# Minibinder variants against a DUF35 domain-containing protein

The target is a DUF35 domain-containing protein from Actinomycetota.

Target sequence: MTGPASHPPWCDLSRCGVAPDRPTGTHCSRLVVLGPYPPSTVVAEVSVAQGPPVPGYPWSGRPFVAVALGDGEGEDELCLTPLPVAMASGLGRVLIGFAREVEQ

Starting binder: SPFLLAERHEVGGRTYLATLDPSGIFRARLLTAAEVRDPSVVRRAAPRVVPVSADTRALLRDDSRTLLEAHLR

Folding the sequences together gives this model.
Amino acid sequence: MTGPASHPPWCDLSRCGVAPDRPTGTHCSRLVVLGPYPPSTVVAEVSVAQGPPVPGYPWSGRPFVAVALGDGEGEDELCLTPLPVAMASGLGRVLIGFAREVEQ
Amino acid sequence: SPFLLAERHEVGGRTYLATLDPSGIFRARLLTAAEVRDPSVVRRAAPRVVPVSADTRALLRDDSRTLLEAHLR
Repeated sequence: MTGPASHPPWCDLSRCGVAPDRPTGTHCSRLVVLGPYPPSTVVAEVSVAQGPPVPGYPWSGRPFVAVALGDGEGEDELCLTPLPVAMASGLGRVLIGFAREVEQ
Repeated sequence: SPFLLAERHEVGGRTYLATLDPSGIFRARLLTAAEVRDPSVVRRAAPRVVPVSADTRALLRDDSRTLLEAHLR
């Protein structure tokens, strides 16, 4: 079922930049926040985004996984790195594999 | 390389300097009160920005605002 503004199935309507009164914009998923896990202060923030076609932008119209890793204690700066979907998938598998190796 | 976008965004009573580089890496930095009042802060942080049409700039601005808001909440 689609209305005037169609959303991908992963879109979080409360965070999305696309609405009936703004039919062009950037779709955004819910945000997953991991951490911190003491004694580490690192927090990982992960979501999916997809903007409209934009000339000269490498992610024009393409969904990507956005990852920010940072110090969760009062950081003044956000740095979001876009990952192609295939890289996000591969990275997830590698992260799980290494975590399992350490737990052995 | 020049930025694709360098602009201010006001979210939740705070002002951020947001930049988007040619590879799509998005950065946002909280401005101090003095920096908010400084009309040249964006130019100093990003002296070169790719000239694009007004429509393209509006799309990039909306995209960057959405990314910022999604990671502030």

All structures, and the effect of every replacement, are computed predictions rather than measurements.

## L20M, R29Y and R73Y

The variant with L20M, R29Y and R73Y ranks far worse than the starting design, which remains the template. Binder Leu20, on strand 2, originally rests against target Tyr57. Binder Arg29 only grazes target Asp76 and Glu77, and binder Arg73 grazes target Arg15. The variant cannot be placed reliably on the target, so its contacts are unknown and no single replacement can be blamed.

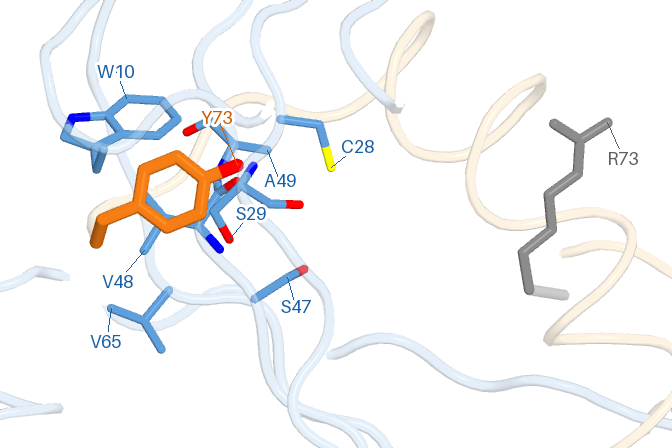
R73Y laid onto the template's pose near target Trp10, Cys28 and Ser47, with the old side chain gray, the new one orange and target residues blue. Here and below, any dashes link polar atoms that lie close in one sampled model; the discussion ignores those that don't recur across predictions.

## P22L, S23E and H71R

Together, P22L, S23E and H71R are predicted to weaken binding. Binder loop position 22 brushes target Pro58 either way, but the new Glu23 lacks the backbone hydrogen bond that serine makes to target Trp59. On binder helix 3, His71 lies against target Leu31, Glu45, Leu78 and Leu80. Arginine forms a salt bridge with that glutamate but lets go of target Leu31 and Leu80. The charge pair may be too little to repay these losses.

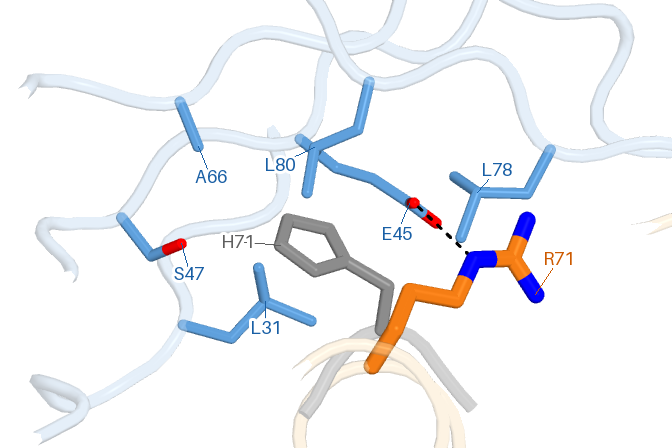
H71R among target Leu31, Glu45, Leu78 and Leu80.

## L4W, A28L and H71D

Combining L4W, A28L and H71D is computed to be highly unfavorable. In the template, binder Leu4 contacts target Tyr57, and binder Ala28 shares a backbone hydrogen bond with target Leu78. Both side chains grow, while binder position 71 gains a negative charge where histidine touches target Glu45. Crowding and repulsion are plausible causes, but no dependable pose emerges to check them against.

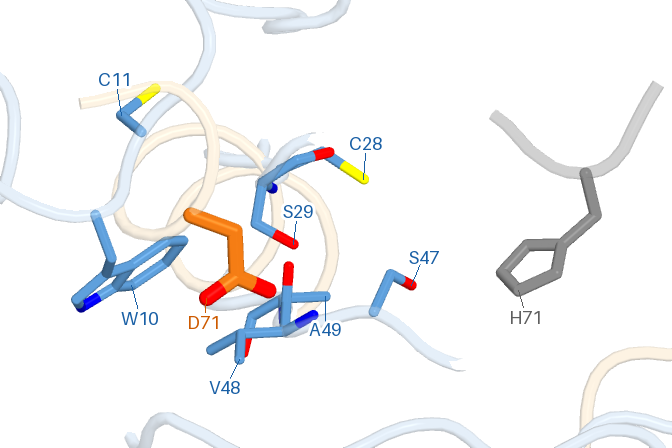
H71D superimposed on the template's pose, with target Trp10, Cys28 and Ser47.

## P22E

P22E alone leaves predicted affinity about unchanged, and the template keeps its proline. Either residue in this binder loop only skims target Pro58, which probably gives the added charge little to act on.

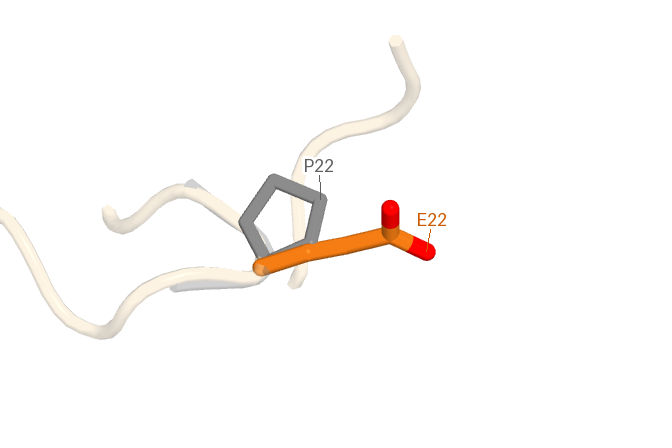
P22E, with no target residue close enough to be drawn.

## I25V, F26M and T66D

The set I25V, F26M and T66D comes out far behind in the prediction. On binder strand 3, Ile25 makes only slight contact, whereas Phe26 covers target Leu78 and Leu80 and pairs with the latter's backbone. Binder Thr66, on helix 3, leans on target Thr26. With strand and helix altered together and no trustworthy pose, the effects cannot be separated.

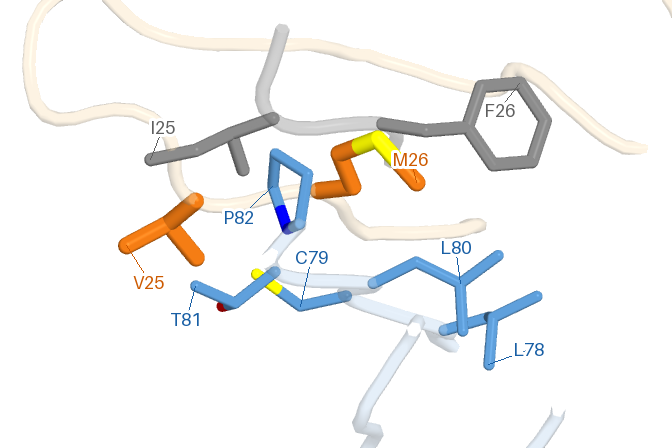
F26M and I25V laid onto the template's pose beside target Leu78, Cys79, Leu80 and Pro82.

## L30K

L30K ranks level with the template and is not kept. This position on binder strand 3 holds its backbone hydrogen bond to target Asp76, and lysine adds some packing against the same residue. The position seems to work mainly through its backbone, which would explain its tolerance.

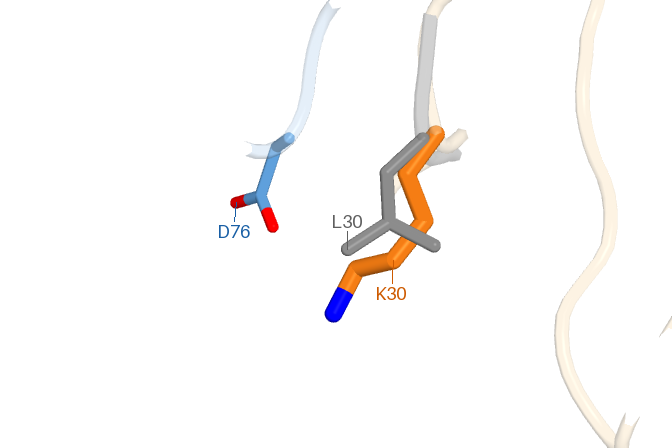
L30K next to target Asp76.

## L67S

L67S is expected to reduce affinity sharply. Binder Leu67, on helix 3, only lightly touches target Ala49, Phe64 and Leu80, yet with serine the complex has no well-defined arrangement. Such faint contacts hardly explain so large a loss. Leucine may shield this nonpolar patch or help seat the helix against the binder's own sheet, and a small polar residue would do both poorly.

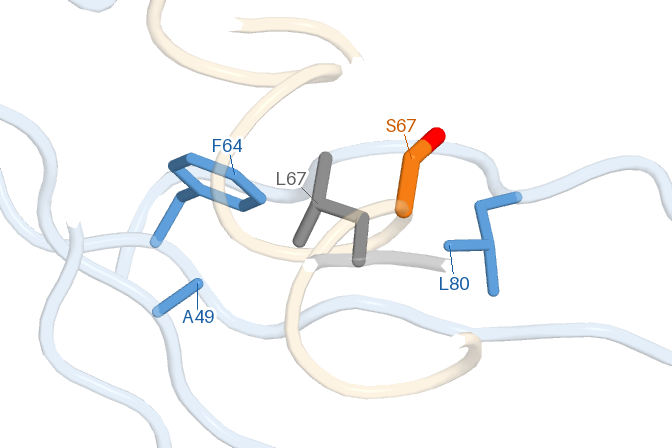
L67S overlaid on the template's pose, facing target Ala49, Phe64 and Leu80.

## I25Y, L67I and L68E

With I25Y, L67I and L68E, the variant ranks much worse. All three original binder residues sit at the edge of contact: Ile25 by target Cys79, Leu80 and Pro82, Leu67 by the patch around target Phe64, and Leu68 by target Leu78. The new pose is too uncertain to read. A bulky ring or a charge may fit these nonpolar surroundings badly, though neither is tested alone.

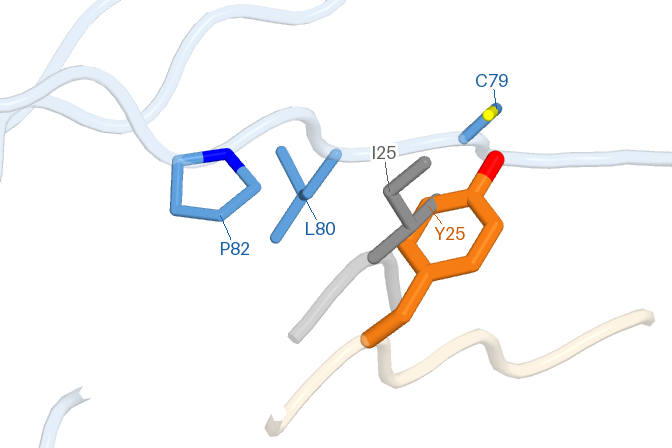
I25Y placed on the template's pose near target Cys79, Leu80 and Pro82.

## T66D

On its own, T66D is predicted to strengthen binding, and this variant becomes the template. Binder Thr66 simply rests on target Thr26. Aspartate keeps that contact, hydrogen-bonds to the same residue's backbone and forms a salt bridge with target Arg22, so a short acidic side chain appears well matched to this loop. Nearby, binder Leu59 gains contact with target Thr24, while binder Asp63 loses its packing against target Thr26.

T66D also belongs to the poorly ranked set with I25V and F26M, which shows how a combination can hide a useful replacement.

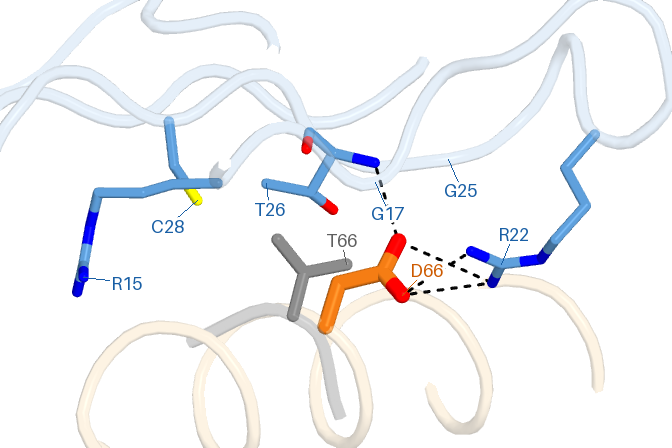
T66D with target Arg22, Gly25 and Thr26.

## F26M, L59I and D66N

F26M, L59I and D66N come out behind the new template in the prediction. Binder Met26 holds on to target Leu80 but loses the ring's contact with target Leu78. Binder Ile59 stays on target Val54 and trades target Thr24 for Pro52. Binder Asn66 still hydrogen-bonds to target Thr26 but, being neutral, gives up the salt bridge to target Arg22. That lost charge is a reasonable suspect, although the other replacements may contribute.

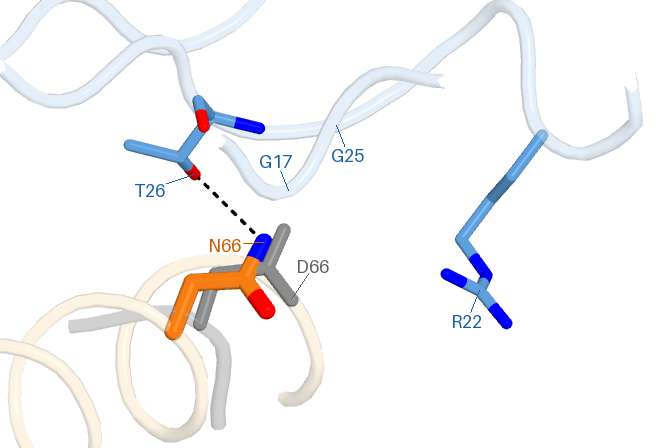
D66N beside target Arg22 and Thr26.

## A28Y

A28Y is computed to be strongly unfavorable. On binder strand 3, tyrosine retains alanine's backbone bond to target Leu78 and adds packing against target Leu78 and Leu80. However, the binder shifts: its Phe26 comes off both leucines, and its Ser23 loses the hydrogen bond to target Trp59. The new ring apparently wins its contacts by displacing more useful ones.

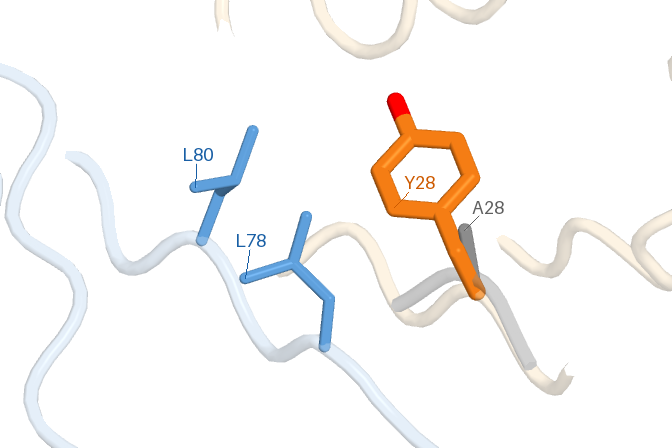
A28Y against target Leu78 and Leu80.

## G24V

G24V is expected to reduce affinity greatly. Binder Gly24, at the start of strand 3, lies just within reach of target Tyr57, Pro58, Trp59, Leu80 and Pro82. With valine, no reliable placement is found. There may be no room for a branched side chain, or the binder may need a backbone conformation that only glycine adopts easily.

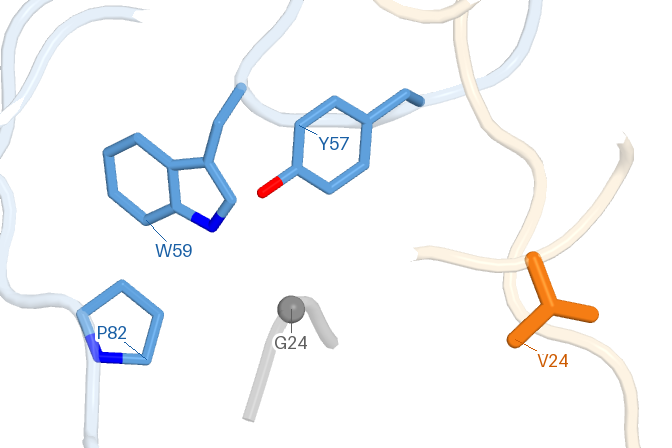
G24V laid onto the template's pose among target Tyr57, Trp59 and Pro82.

## H71L

The H71L variant ranks far worse. In the current template, binder His71 hydrogen-bonds to target Ser47 while lying against target Leu78 and Leu80. Leucine could offer nonpolar surface but no side-chain hydrogen bond, and the predicted complex becomes uncertain. This suggests that the site wants a polar group as well as packing.

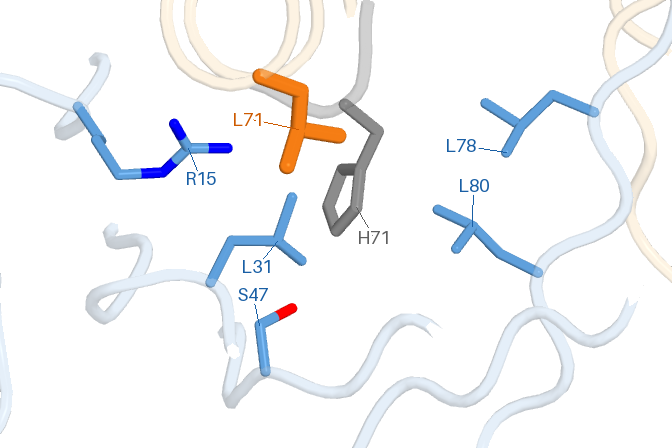
H71L superimposed on the template's pose, with target Ser47, Leu78 and Leu80.

## S23G, L59R and D63H

S23G, L59R and D63H together are expected to enhance affinity, and all three join T66D in the template. Binder Gly23 preserves the backbone hydrogen bond to target Trp59. On binder helix 3, Arg59 keeps leucine's contact with target Val54, leaves target Thr24 and hydrogen-bonds to the backbone of target Pro53.

Where binder Asp63 only hydrogen-bonds to target Thr26, histidine bonds to both target Thr26 and Tyr57 and nestles against them and target Phe64. Binder Arg73 also gains a salt bridge with target Glu45. A polar ring looks well suited to the aromatic surroundings of position 63, but the credit belongs to the set.

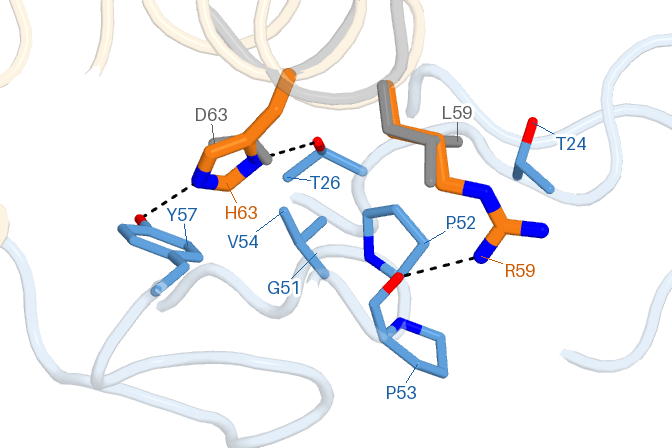
D63H and L59R with target Thr26, Pro53, Val54 and Tyr57.

## Y16W, L30R and H71R

The combination of Y16W, L30R and H71R is computed to be roughly neutral, so the template stands. Binder Tyr16, on strand 2, has no consistent contact, whereas tryptophan reaches target Asp76. Binder Arg30 adds a salt bridge to the same aspartate. Binder Arg71 gives up target Ser47 and Leu80 and pairs with target Glu45. Meanwhile, the salt bridges from binder Arg73 to target Glu45 and from binder Asp62 to target Arg22 disappear. Gains and losses may simply cancel.

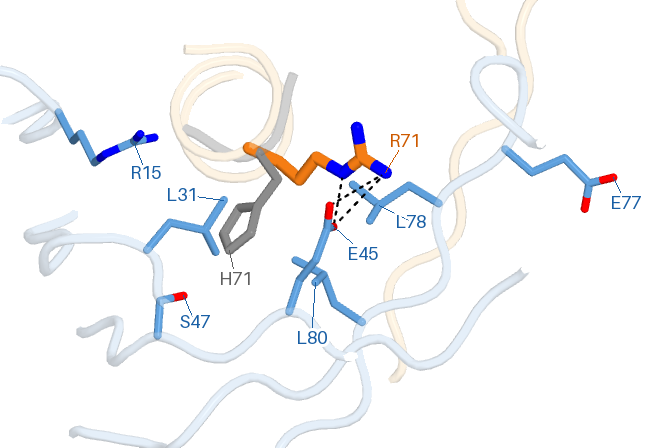
H71R near target Glu45, Ser47, Leu78 and Leu80.

## D66Y

D66Y is predicted to weaken binding. The binder's tyrosine spreads over target Cys16, Gly17, Thr26 and Cys28 and hydrogen-bonds to the backbone of target Arg15. It sacrifices aspartate's salt bridge to target Arg22 and its bond to the target Thr26 backbone, and binder Ala70 loses contact with target Cys28. Well-placed polar interactions seem to be worth more here than wider coverage.

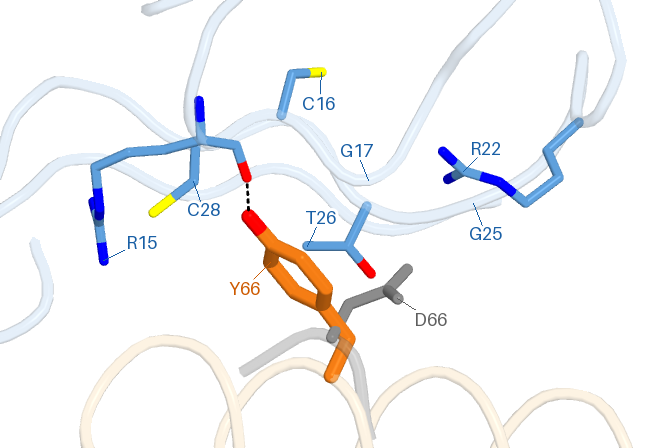
D66Y alongside target Arg15, Cys16, Arg22, Thr26 and Cys28.

## L67I

L67I comes out even in the prediction and is not adopted. Binder Leu67 now sits against target Leu80, while isoleucine only grazes it and target Phe64. Binder His71 switches its hydrogen bond from target Ser47 to Glu45. Compared with L67S, this suggests that nonpolar bulk matters more than exact shape. It also points toward I25Y or L68E in the earlier triple, although the template has since changed.

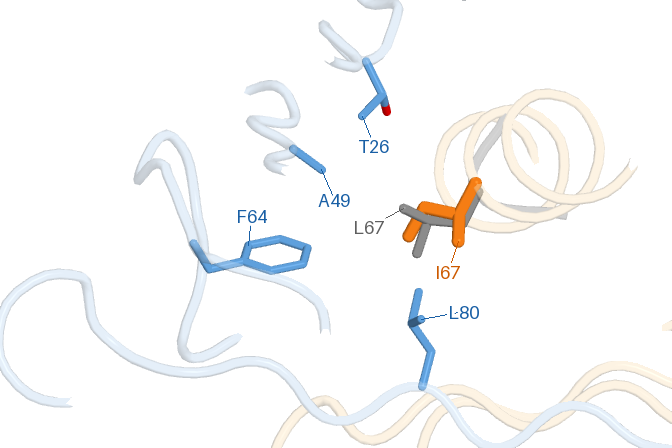
L67I facing target Ala49, Phe64 and Leu80.

## P22L, F26M and L30R

P22L, F26M and L30R make little difference to predicted binding, and none is carried forward. Binder position 22 still just brushes target Pro58, and binder Arg30 keeps leucine's contacts with target Asp76, this time without a salt bridge. Binder Met26 again loses target Leu78 while retaining target Leu80. Added packing elsewhere, including binder Leu67 on target Phe64, may compensate. Methionine therefore looks tolerable at position 26, at least in this company.

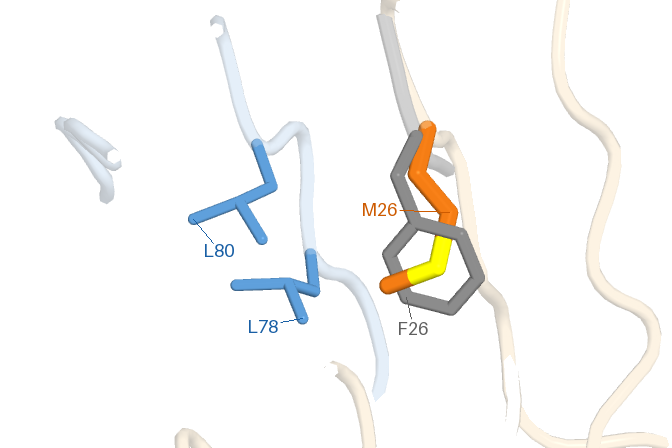
F26M over target Leu78 and Leu80.

## A28L

A28L alone ranks far worse than the template. The backbone bond to target Leu78 survives and the new side chain touches that residue, but binder Phe26 loses its own contact there. The salt bridge between binder Asp62 and target Arg22 also goes, though neutral variants lose it too. As with A28Y, the likelier cause is crowding between binder positions 26 and 28, whose side chains share a face of the strand.

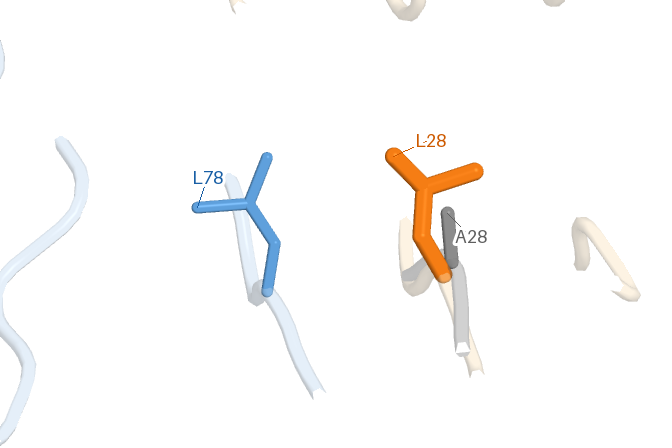
A28L next to target Leu78.

## The resulting design and what the target wants

The best design carries S23G, L59R, D63H and T66D. It ranks far better than the start, and its interface is predicted with confidence.

Final binder: SPFLLAERHEVGGRTYLATLDPGGIFRARLLTAAEVRDPSVVRRAAPRVVPVSADTRARLRDHSRDLLEAHLR

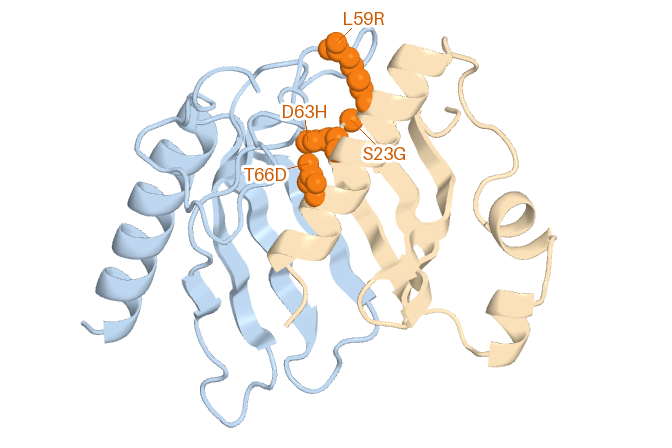
The whole final complex, with the target pale blue, the binder pale orange and the side chains that differ from the start as orange spheres.

The predictions favor a binder whose strand 3 pairs with the target backbone, joining binder positions 26, 28 and 30 to target Leu80, Leu78 and Asp76, respectively. Position 26 suits a large nonpolar residue, with phenylalanine covering both target leucines. Position 28 should stay small, since leucine and tyrosine are each strongly disfavored, and position 24 is best left as glycine. Positions 22 and 30 are more forgiving. Binder Leu4 and Leu20 rest on target Tyr57, and the backbone at binder position 23 holds target Trp59, though none of these three is varied alone.

On helix 3, the clearest predicted preference is for aspartate at binder position 66, facing target Arg22 and Thr26. Binder His63 and Arg59, favored as a set with Gly23, add hydrogen bonds to target Tyr57 and Pro53. Binder position 67 calls for an aliphatic side chain such as leucine or isoleucine. Position 71 suits one that combines packing with a polar interaction: histidine does both, and arginine is tolerated in one combination.

The predictions argue against added bulk at binder positions 24 and 28, removing the charge at 66, a small polar residue at 67 and a purely nonpolar one at 71. They also disfavor larger side chains that gain contacts by displacing well-matched ones.